# A nanobody against the helical face of a Methylomonas cytoplasmic protein

A glutamate stands out at this site, a charged side chain on a helical surface rich in leucine, methionine and proline. It belongs to a cytoplasmic protein from Methylomonas, of which the sequence used here may be a single domain. The binder was a nanobody (VHH). All structures and outcomes below were computed, and no affinity was measured.

Target sequence: MKPEDLQKLVTLPMPYGKYKGRVIADLPSHYLNWFAREGFPGGELGRLLALMQEMDHNGLKPLLDPLRQAKLFK

Starting nanobody: QVQLVESGGGLVQAGGSLRLSCAASGFTEDIFIMAWYRQAPGKEREWVAAILTVFDITRYADSVKGRFTISRDNAKNTVYLQMNSLKPEDTAVYYCNVFAMGSDGNYKRYWGQGTQVTVSA

Backbone model:
């Protein structure tokens, strides 16, 4: 199980590209949609981008707000 | 095989209450997010409420805050929507939605067939 993936969306920065350094959960919708059209990268980064795109596309982004404000993995 | 089965819809007068249920079965991995959406005739589907199963964090659309409550039963993989103080504007088909990891390791979204809620003036 990957419960840590939700926390990673709000903590991990984009490692390259136009929005390098921006936390994945703060990437603009158009950038996430570009990956959905052109293909997500392999590995963990691609999995997290796909998750973020799905949440953003379906209006679920507000579920991440408490995770930004609290350390839920102690 | 994955299945989502909604129940609890119906006709109710304004000010009344309904409780929707969605039983999820066939998942081999833990469910991450369980949610309710609704779609009124001629309108786009809109998010209503969701729960993050890892921490039981809940969020609601502004239009239903204080009136609707999402909850779940871990033992049965069932999510509920308690709808109180119903208004005619709440009339819609309500869809259960589950976000989970599929057998191929990718996140997948699953939808139920919907249940009709009609709130008369």
């Amino acid at each position: 199980m990957k419960p840590e993936d939700l926390q990673k969306l709000v903590t991990l920065p984009m490692p390259y590209g136009k929005y390098k350094g921006r936390v994945i959960a703060d990437l603009p919708s158009h950038y996430l949609n570009w990956f959905a059209r052109e293909g997500f990268p392999g590995g963990e980064l691609g999995r997290l981008l796909a998750l973020m795109q799905e949440m953003d596309h379906n209006g679920l982004k507000p579920l991440l707000d408490p995770l930004r404000q609290a350390k839920l993995f102690k | 095989q994955v299945q989502l089965v909604e129940s609890g819809g119906g006709l109710v007068q304004a000010g009344g209450s309904l409780r929707l249920s969605c039983a999820a079965s066939g998942f081999t991995e833990d469910i991450f997010i369980m949610a309710w959406y609704r779609q009124a005739p001629g309108k786009e589907r809109e998010w209503v409420a969701a729960i993050l199963t890892v921490f039981d964090i809940t969020r609601y659309a502004d239009s239903v805050k204080g009136r609707f409550t999402i909850s779940r039963d871990n033992a049965k993989n069932t999510v509920y929507l308690q709808m109180n103080s119903l208004k005619p504007e709440d009339t819609a088909v309500y869809y259960c939605n589950v976000f989970a990891m599929g057998s191929d390791g990718n996140y997948k979204r699953y939808w139920g067939q919907g249940t009709q809620v009609t709130v008369s003036a």

Numbering runs sequentially along each chain and follows no antibody scheme. Each design was made from the running best, initially the starting nanobody.

## The L63 patch and the target's N-terminus

The first design combined I33D+R59G. In CDR1, I33 had rested on target M55, L60 and L63, while R59 in CDR2 had lain along target P62, L63 and P66. The variant was expected to bind more weakly than the running best and was dropped. It could not be placed reliably on the target, so its contacts were unknown. A carboxylate facing hydrophobic residues and the removal of a long packing side chain were both plausible costs.

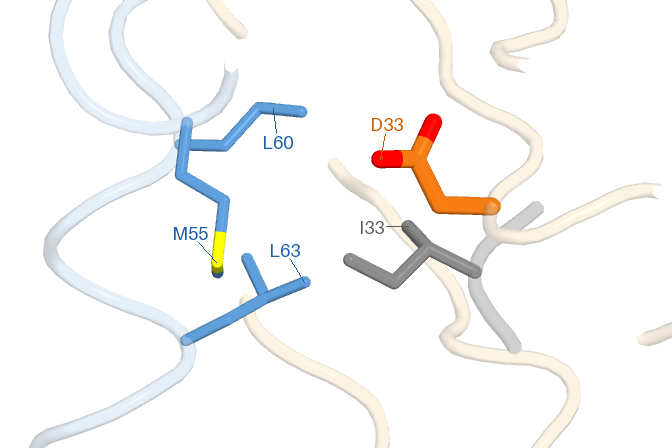
The I33D swap beside target M55, L60 and L63, with the old side chain in gray, the new one in orange and target residues in blue. Each close-up shows one of several predicted models, with close polar atoms joined by dashes; the text counts only contacts that most of the models share.

M101F+R109K changed CDR3, where M101 had only grazed target K2, and R109 had formed a salt bridge with target E54 and touched N58. The modelled interface bound far better, and this design became the running best. F101 nestled among target M1, K2, P3, L6 and L51, while K109 kept the salt bridge. Nearby, binder Y107 gained packing and a backbone hydrogen bond at target A50. The phenyl ring probably filled a hydrophobic recess that methionine had left empty, although the pair of swaps did not isolate its contribution.

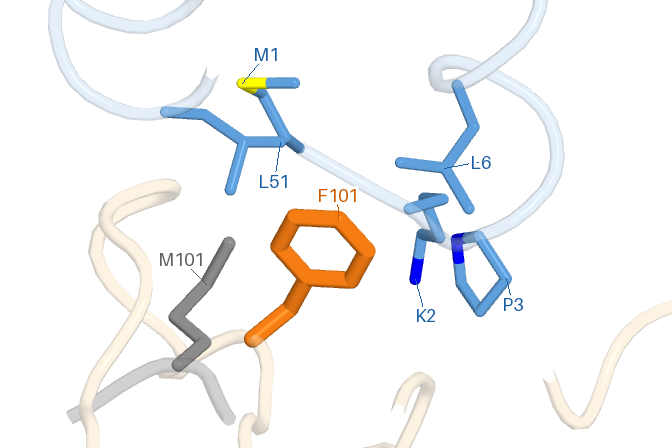
The M101F swap with target M1, K2, P3, L6 and L51.

In I57W+F101M, the CDR2 isoleucine had touched target P66 and L67, and F101 had occupied the N-terminal recess. The swaps were predicted to weaken binding greatly and were not kept. The nanobody shifted on the target, with W57 against L63 and P66, and M101 merely brushing K2 and R47. Binder I33 and A50 both lost target L63, and framework Y37 traded its hydrogen bond to the target N58 backbone for one to H57. Either the emptied recess or the bulky tryptophan could have driven the decline.

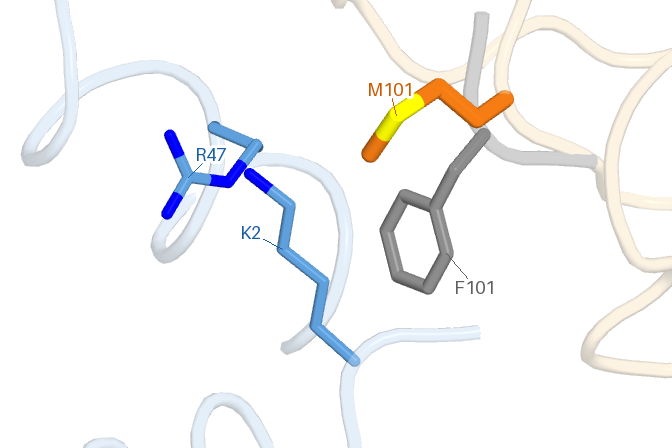
The F101M swap near target K2 and R47, with the old binder laid onto the new pose.

## The edges of the site and CDR1

R59Y+G105E replaced the arginine lying on target P62, L63 and P66, along with a CDR3 glycine whose backbone hydrogen-bonded to that of target M1. The prediction was strongly unfavorable, and the running best stood. Y59 held P62 and L63 but not P66, and binder F55 lost target F73. E105 kept the backbone bond and added a salt bridge to target R47. An exposed charge pair may have been worth too little to offset the lost packing or the loss of glycine's backbone freedom.

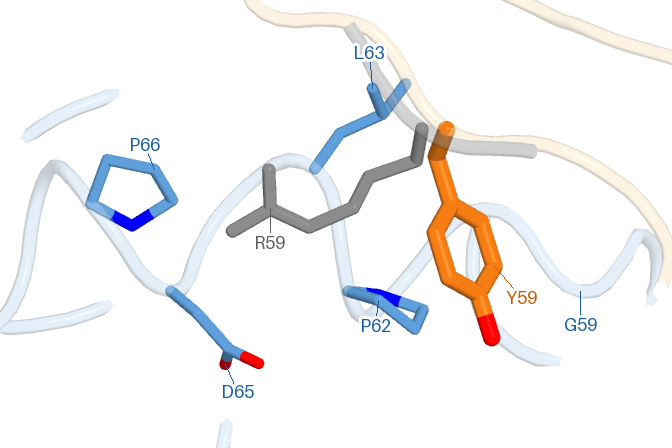
The R59Y swap with target G59, P62, L63, D65 and P66.

Next came F32L+F99Y. F32 in CDR1 had contacted target L6 and L51, and F99 in CDR3 had contacted target E54 and L60. Predicted binding strength shrank, so the pair was set aside. L32 touched target M1 and L6 but no longer reached L51, and binder F101 lost L6. Because Y99 retained its packing and added a hydrogen bond to E54, the missing ring at position 32 seemed the likelier cost.

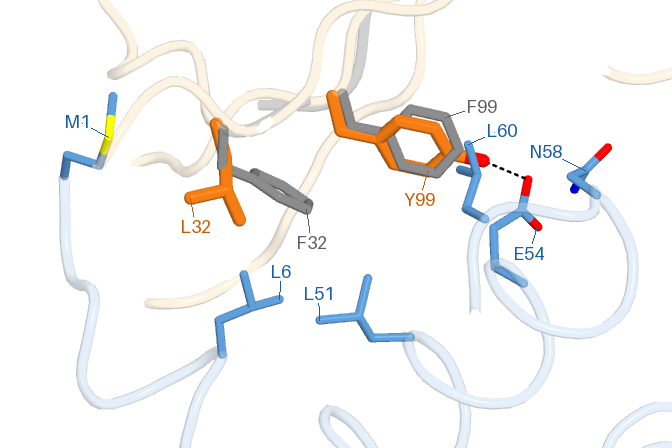
The F32L and F99Y swaps with target M1, L6, L51, E54, N58 and L60.

D30E+F32I+G105K altered binder residues around the target's N-terminus: D30 had touched P3, F32 had touched L6 and L51, and G105 had bonded to the M1 backbone. This variant was expected to bind less well than the running best and was discarded. E30 found no lasting contact, I32 reached only L6, and K105 lay against target R47 without the backbone bond. Binder F101 again lost L6, suggesting that the ring at 32 helped seat its neighbor, though no single swap could be blamed.

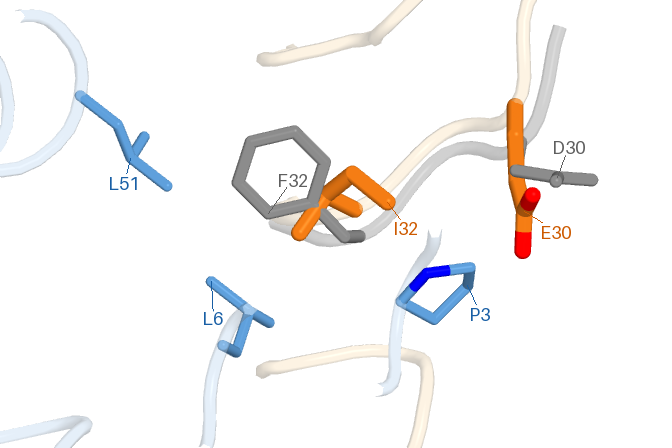
The D30E and F32I swaps with target P3, L6 and L51.

## CDR3 and the helix bearing E54

A50F+Y107K involved two loops. Binder A50 in CDR2 had sat against target L63. Y107 in CDR3 had covered target A50, L51 and E54, hydrogen-bonding to E54 and to the alanine's backbone. The computed interface bound far worse, and neither swap was kept. No dependable binding arrangement emerged. Phenylalanine may have crowded a space suited to alanine, or lysine may have been a poor substitute for a flat ring on the helix.

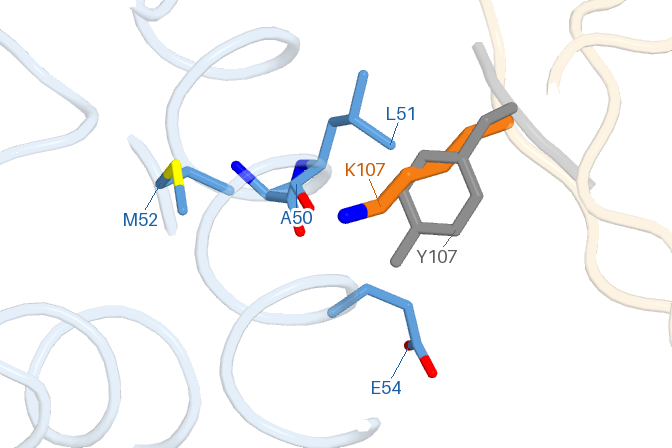
The Y107K swap near target A50, L51, M52 and E54, with the variant laid onto the earlier design's pose.

F101H changed only the ring surrounded by target M1, K2, P3, L6 and L51. It was predicted to weaken binding sharply and was rejected. The complex was too uncertain for contacts to be read, but the swap did isolate position 101. Aromatic character alone was apparently insufficient there, since the smaller, more polar imidazole could not stand in for phenylalanine.

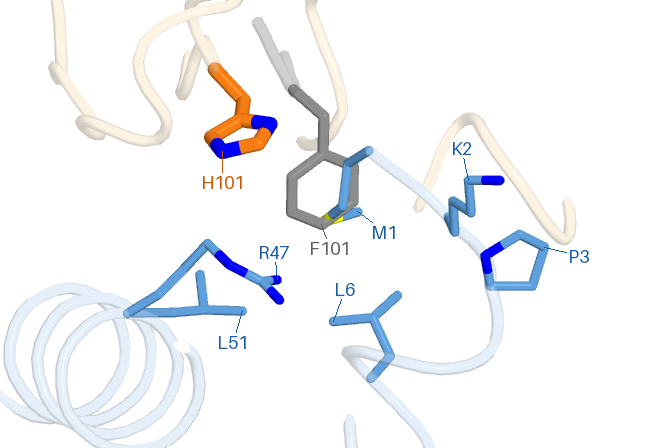
The F101H swap with target M1, K2, P3, L6, R47 and L51.

Y107H replaced the tyrosine that lay across target A50, L51 and E54 and hydrogen-bonded to the first and last of them. The prediction was favorable, making this the running best. H107 preserved the packing and the bond to E54 but gave up the bond to the target A50 backbone. That bond was evidently dispensable, though the contacts did not explain the gain. A compact polar ring may simply have fitted more easily beside the glutamate.

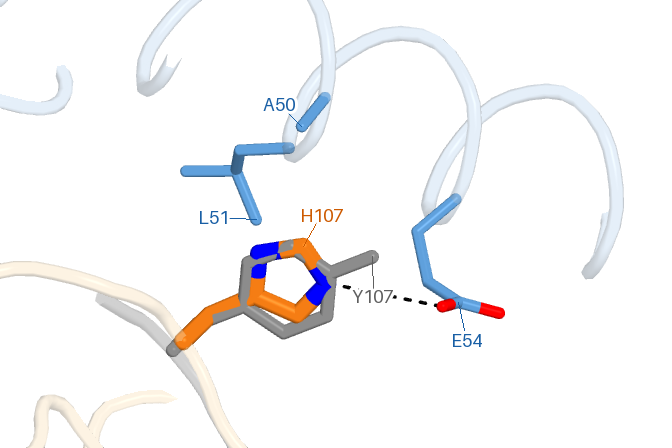
The Y107H swap with target A50, L51 and E54.

In F99Y+N106W, F99 had rested on target E54 and L60, while N106 had touched only target R47. Computed binding strength grew, and both swaps were carried forward. Y99 added a hydrogen bond to E54 as binder H107 lost its own. W106 spread over target F40, G46, R47 and A50. The broad indole plausibly buried surface that asparagine could not cover, but neither swap was tested alone.

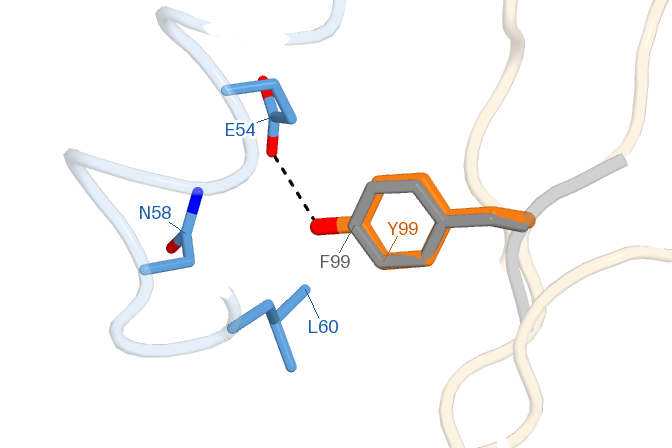
The F99Y swap with target E54, N58 and L60.

## The recess around P3 and L6

I33L+F101Y made conservative changes to I33, then on target M55 and L63, and F101, then on target M1, K2, P3 and L51. Weaker binding than the running best was expected, and the design was dropped. L33 exchanged M55 for L60, Y101 retained only M1, and binder G105 lost its backbone bond to M1. The added hydroxyl may have kept the ring out of the recess, although the reshaped side chain at 33 could also have contributed.

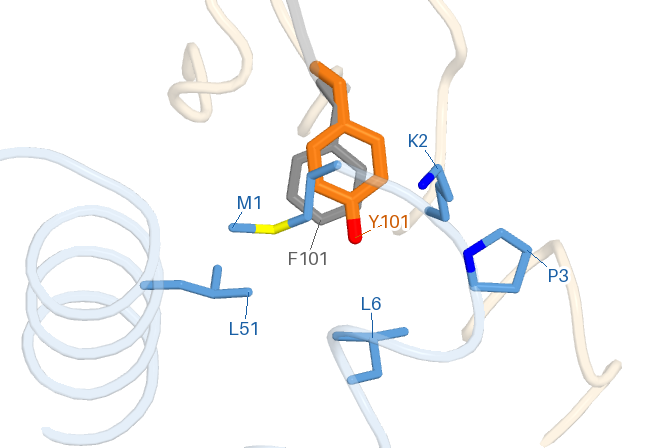
The F101Y swap with target M1, K2, P3, L6 and L51.

F32Y added a hydroxyl to the ring that now touched target P3, L6 and L51. The modelled interface bound far worse, so F32 stayed. Y32 had the same neighbors, but hydrogen bonds disappeared between binder Y99 and target E54 and between binder G105 and target M1. Burying a polar group among leucines may have been costly and disturbed CDR3. The contacts alone did not account for so large a drop.

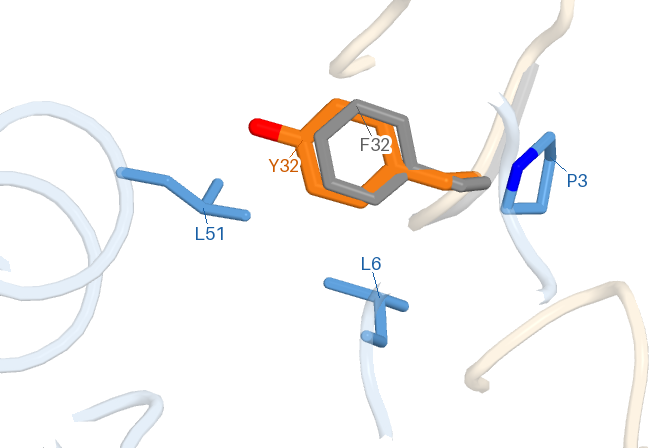
The F32Y swap with target P3, L6 and L51.

## The polar pair E54 and N58 and the surrounding loops

D30E+A100V+K109S followed. D30 had touched target P3, A100 had made no lasting target contact, and K109 had held the salt bridge to target E54. Together the swaps were predicted to improve binding, and all entered the running best. E30 only skimmed P3, V100 stayed off the target, and S109 hydrogen-bonded to E54. In the framework, Y37 gained packing against target N58 and R45 a hydrogen bond to it, while L52 in CDR2 regained target L63. The shorter serine may have let the framework approach, or valine may have steadied CDR3.

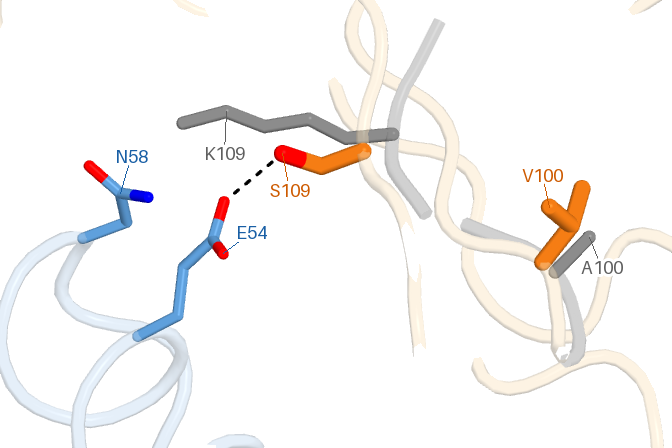
The A100V and K109S swaps with target E54 and N58.

F32Q+L52N+W106F touched every CDR. F32 had contacted target L6 and L51, L52 had bridged target L6 and L63, and W106 had covered target F40, G46, R47 and A50. The computed result was strongly unfavorable, and the running best was retained. No trustworthy placement was found. Putting polar amides against the target's leucines was a likely cause, with the smaller ring at 106 a possible further cost.

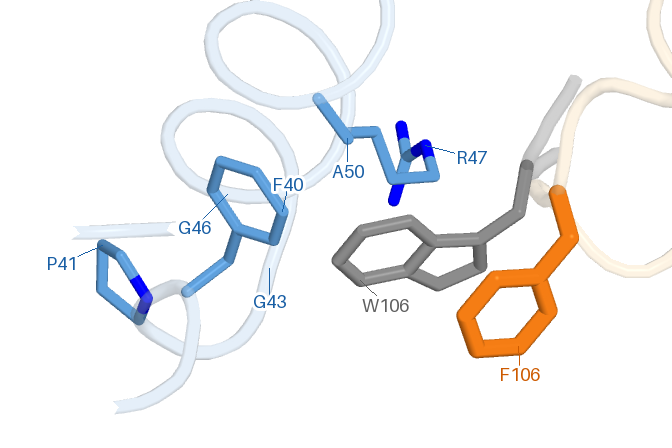
The W106F swap with target F40, P41, G43, G46, R47 and A50.

E29D+T58I changed residues in CDR1 and CDR2 that had no consistent contact with the target. Predicted binding strength stayed about the same, and the swaps were not adopted. Neither new side chain engaged the target, which probably explained the lack of effect.

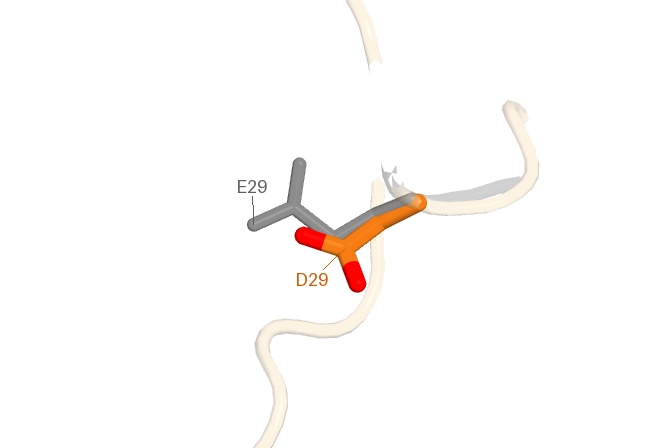
The E29D swap, with no target residue close enough to be drawn.

Y99H+F101D+G105W lay entirely in CDR3. Y99 had touched target L51, E54 and L60 and hydrogen-bonded to N58. F101 had touched target M1, K2, P3 and L6, and G105 had bonded to the M1 backbone. The variant was expected to bind far more weakly than the running best and was discarded. Its position on the target was unresolved. A charge at 101 would likely suit the recess poorly, as other polar replacements had suggested, but the accompanying swaps could also have hurt.

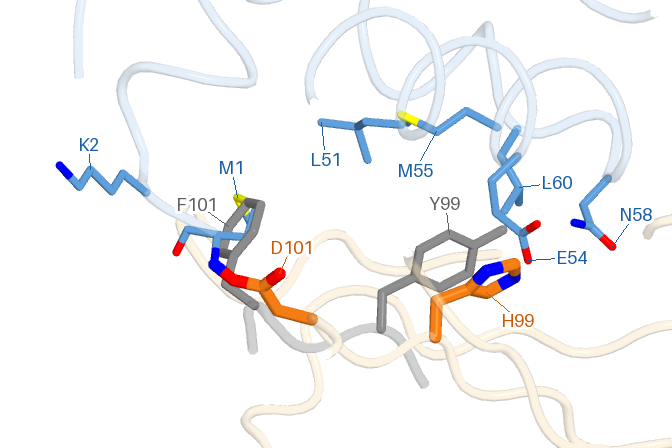
The Y99H and F101D swaps with target M1, K2, L51, E54, M55, N58 and L60.

L52Y+Y99V replaced the leucine between target L6 and L63 and the tyrosine engaging target L51, E54, N58 and L60. The pair was predicted to weaken binding greatly and was not kept. Y52 met target M1, L60 and L63, while V99 reached only E54. Binder positions 32, 52 and 101 all lost target L6, and F55 lost target L67. Extra bulk at 52 and too little at 99 may have unseated the hydrophobic cluster.

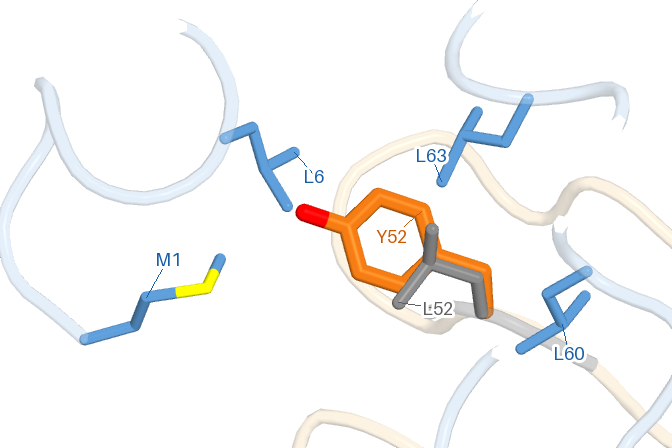
The L52Y swap near target M1, L6, L60 and L63, with the old binder laid onto the new pose.

## The whole interface

The best design overall carried D30E+F99Y+A100V+M101F+N106W+Y107H+R109S. It was predicted to bind far better than the starting nanobody, and its interface was modelled with confidence.

Final nanobody: QVQLVESGGGLVQAGGSLRLSCAASGFTEEIFIMAWYRQAPGKEREWVAAILTVFDITRYADSVKGRFTISRDNAKNTVYLQMNSLKPEDTAVYYCNVYVFGSDGWHKSYWGQGTQVTVSA

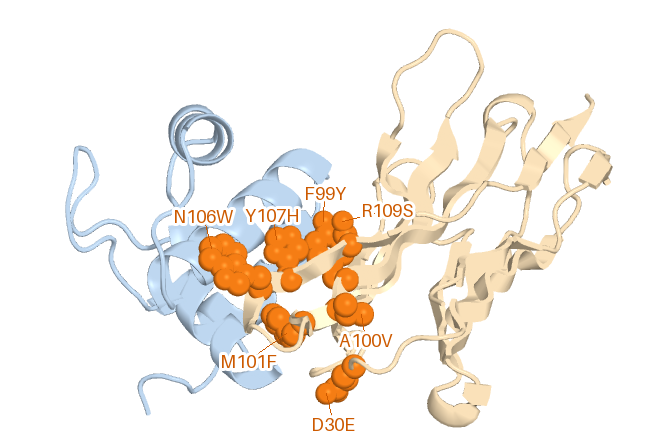
The whole final complex, with the target in pale blue, the binder in pale orange and side chains that differ from the start as orange spheres.

The predictions favored nonpolar rings against the target's N-terminal residues and L51. The clearest evidence was for binder F32 and F101, where single swaps to more polar rings caused large predicted losses. Every design that replaced either phenylalanine fared worse.

Over target M55, L60, L63, P66 and L67, the favored designs retained binder I33, W47, A50, L52, F55, I57 and R59, a mostly hydrophobic surface in which even the arginine served for packing. They also retained G105 against the target M1 backbone. These preferences were less certain, because the positions were changed only in combination or, for W47 and F55, never.

Along the target's E54 helix, the predictions favored rings able to hydrogen-bond at binder 99 and 107, with histidine preferred to tyrosine at 107, and a broad tryptophan at 106 reaching target F40. Neutral hydrogen-bond partners such as S109 sufficed for target E54, while framework Y37 and R45 engaged target N58. A salt bridge was neither required nor a guarantee of improvement. On these predictions, the changes to avoid were polar or charged groups facing the target's leucines, added bulk at binder 50 and 52, and the loss of a ring at 32, 99, 101 or 107.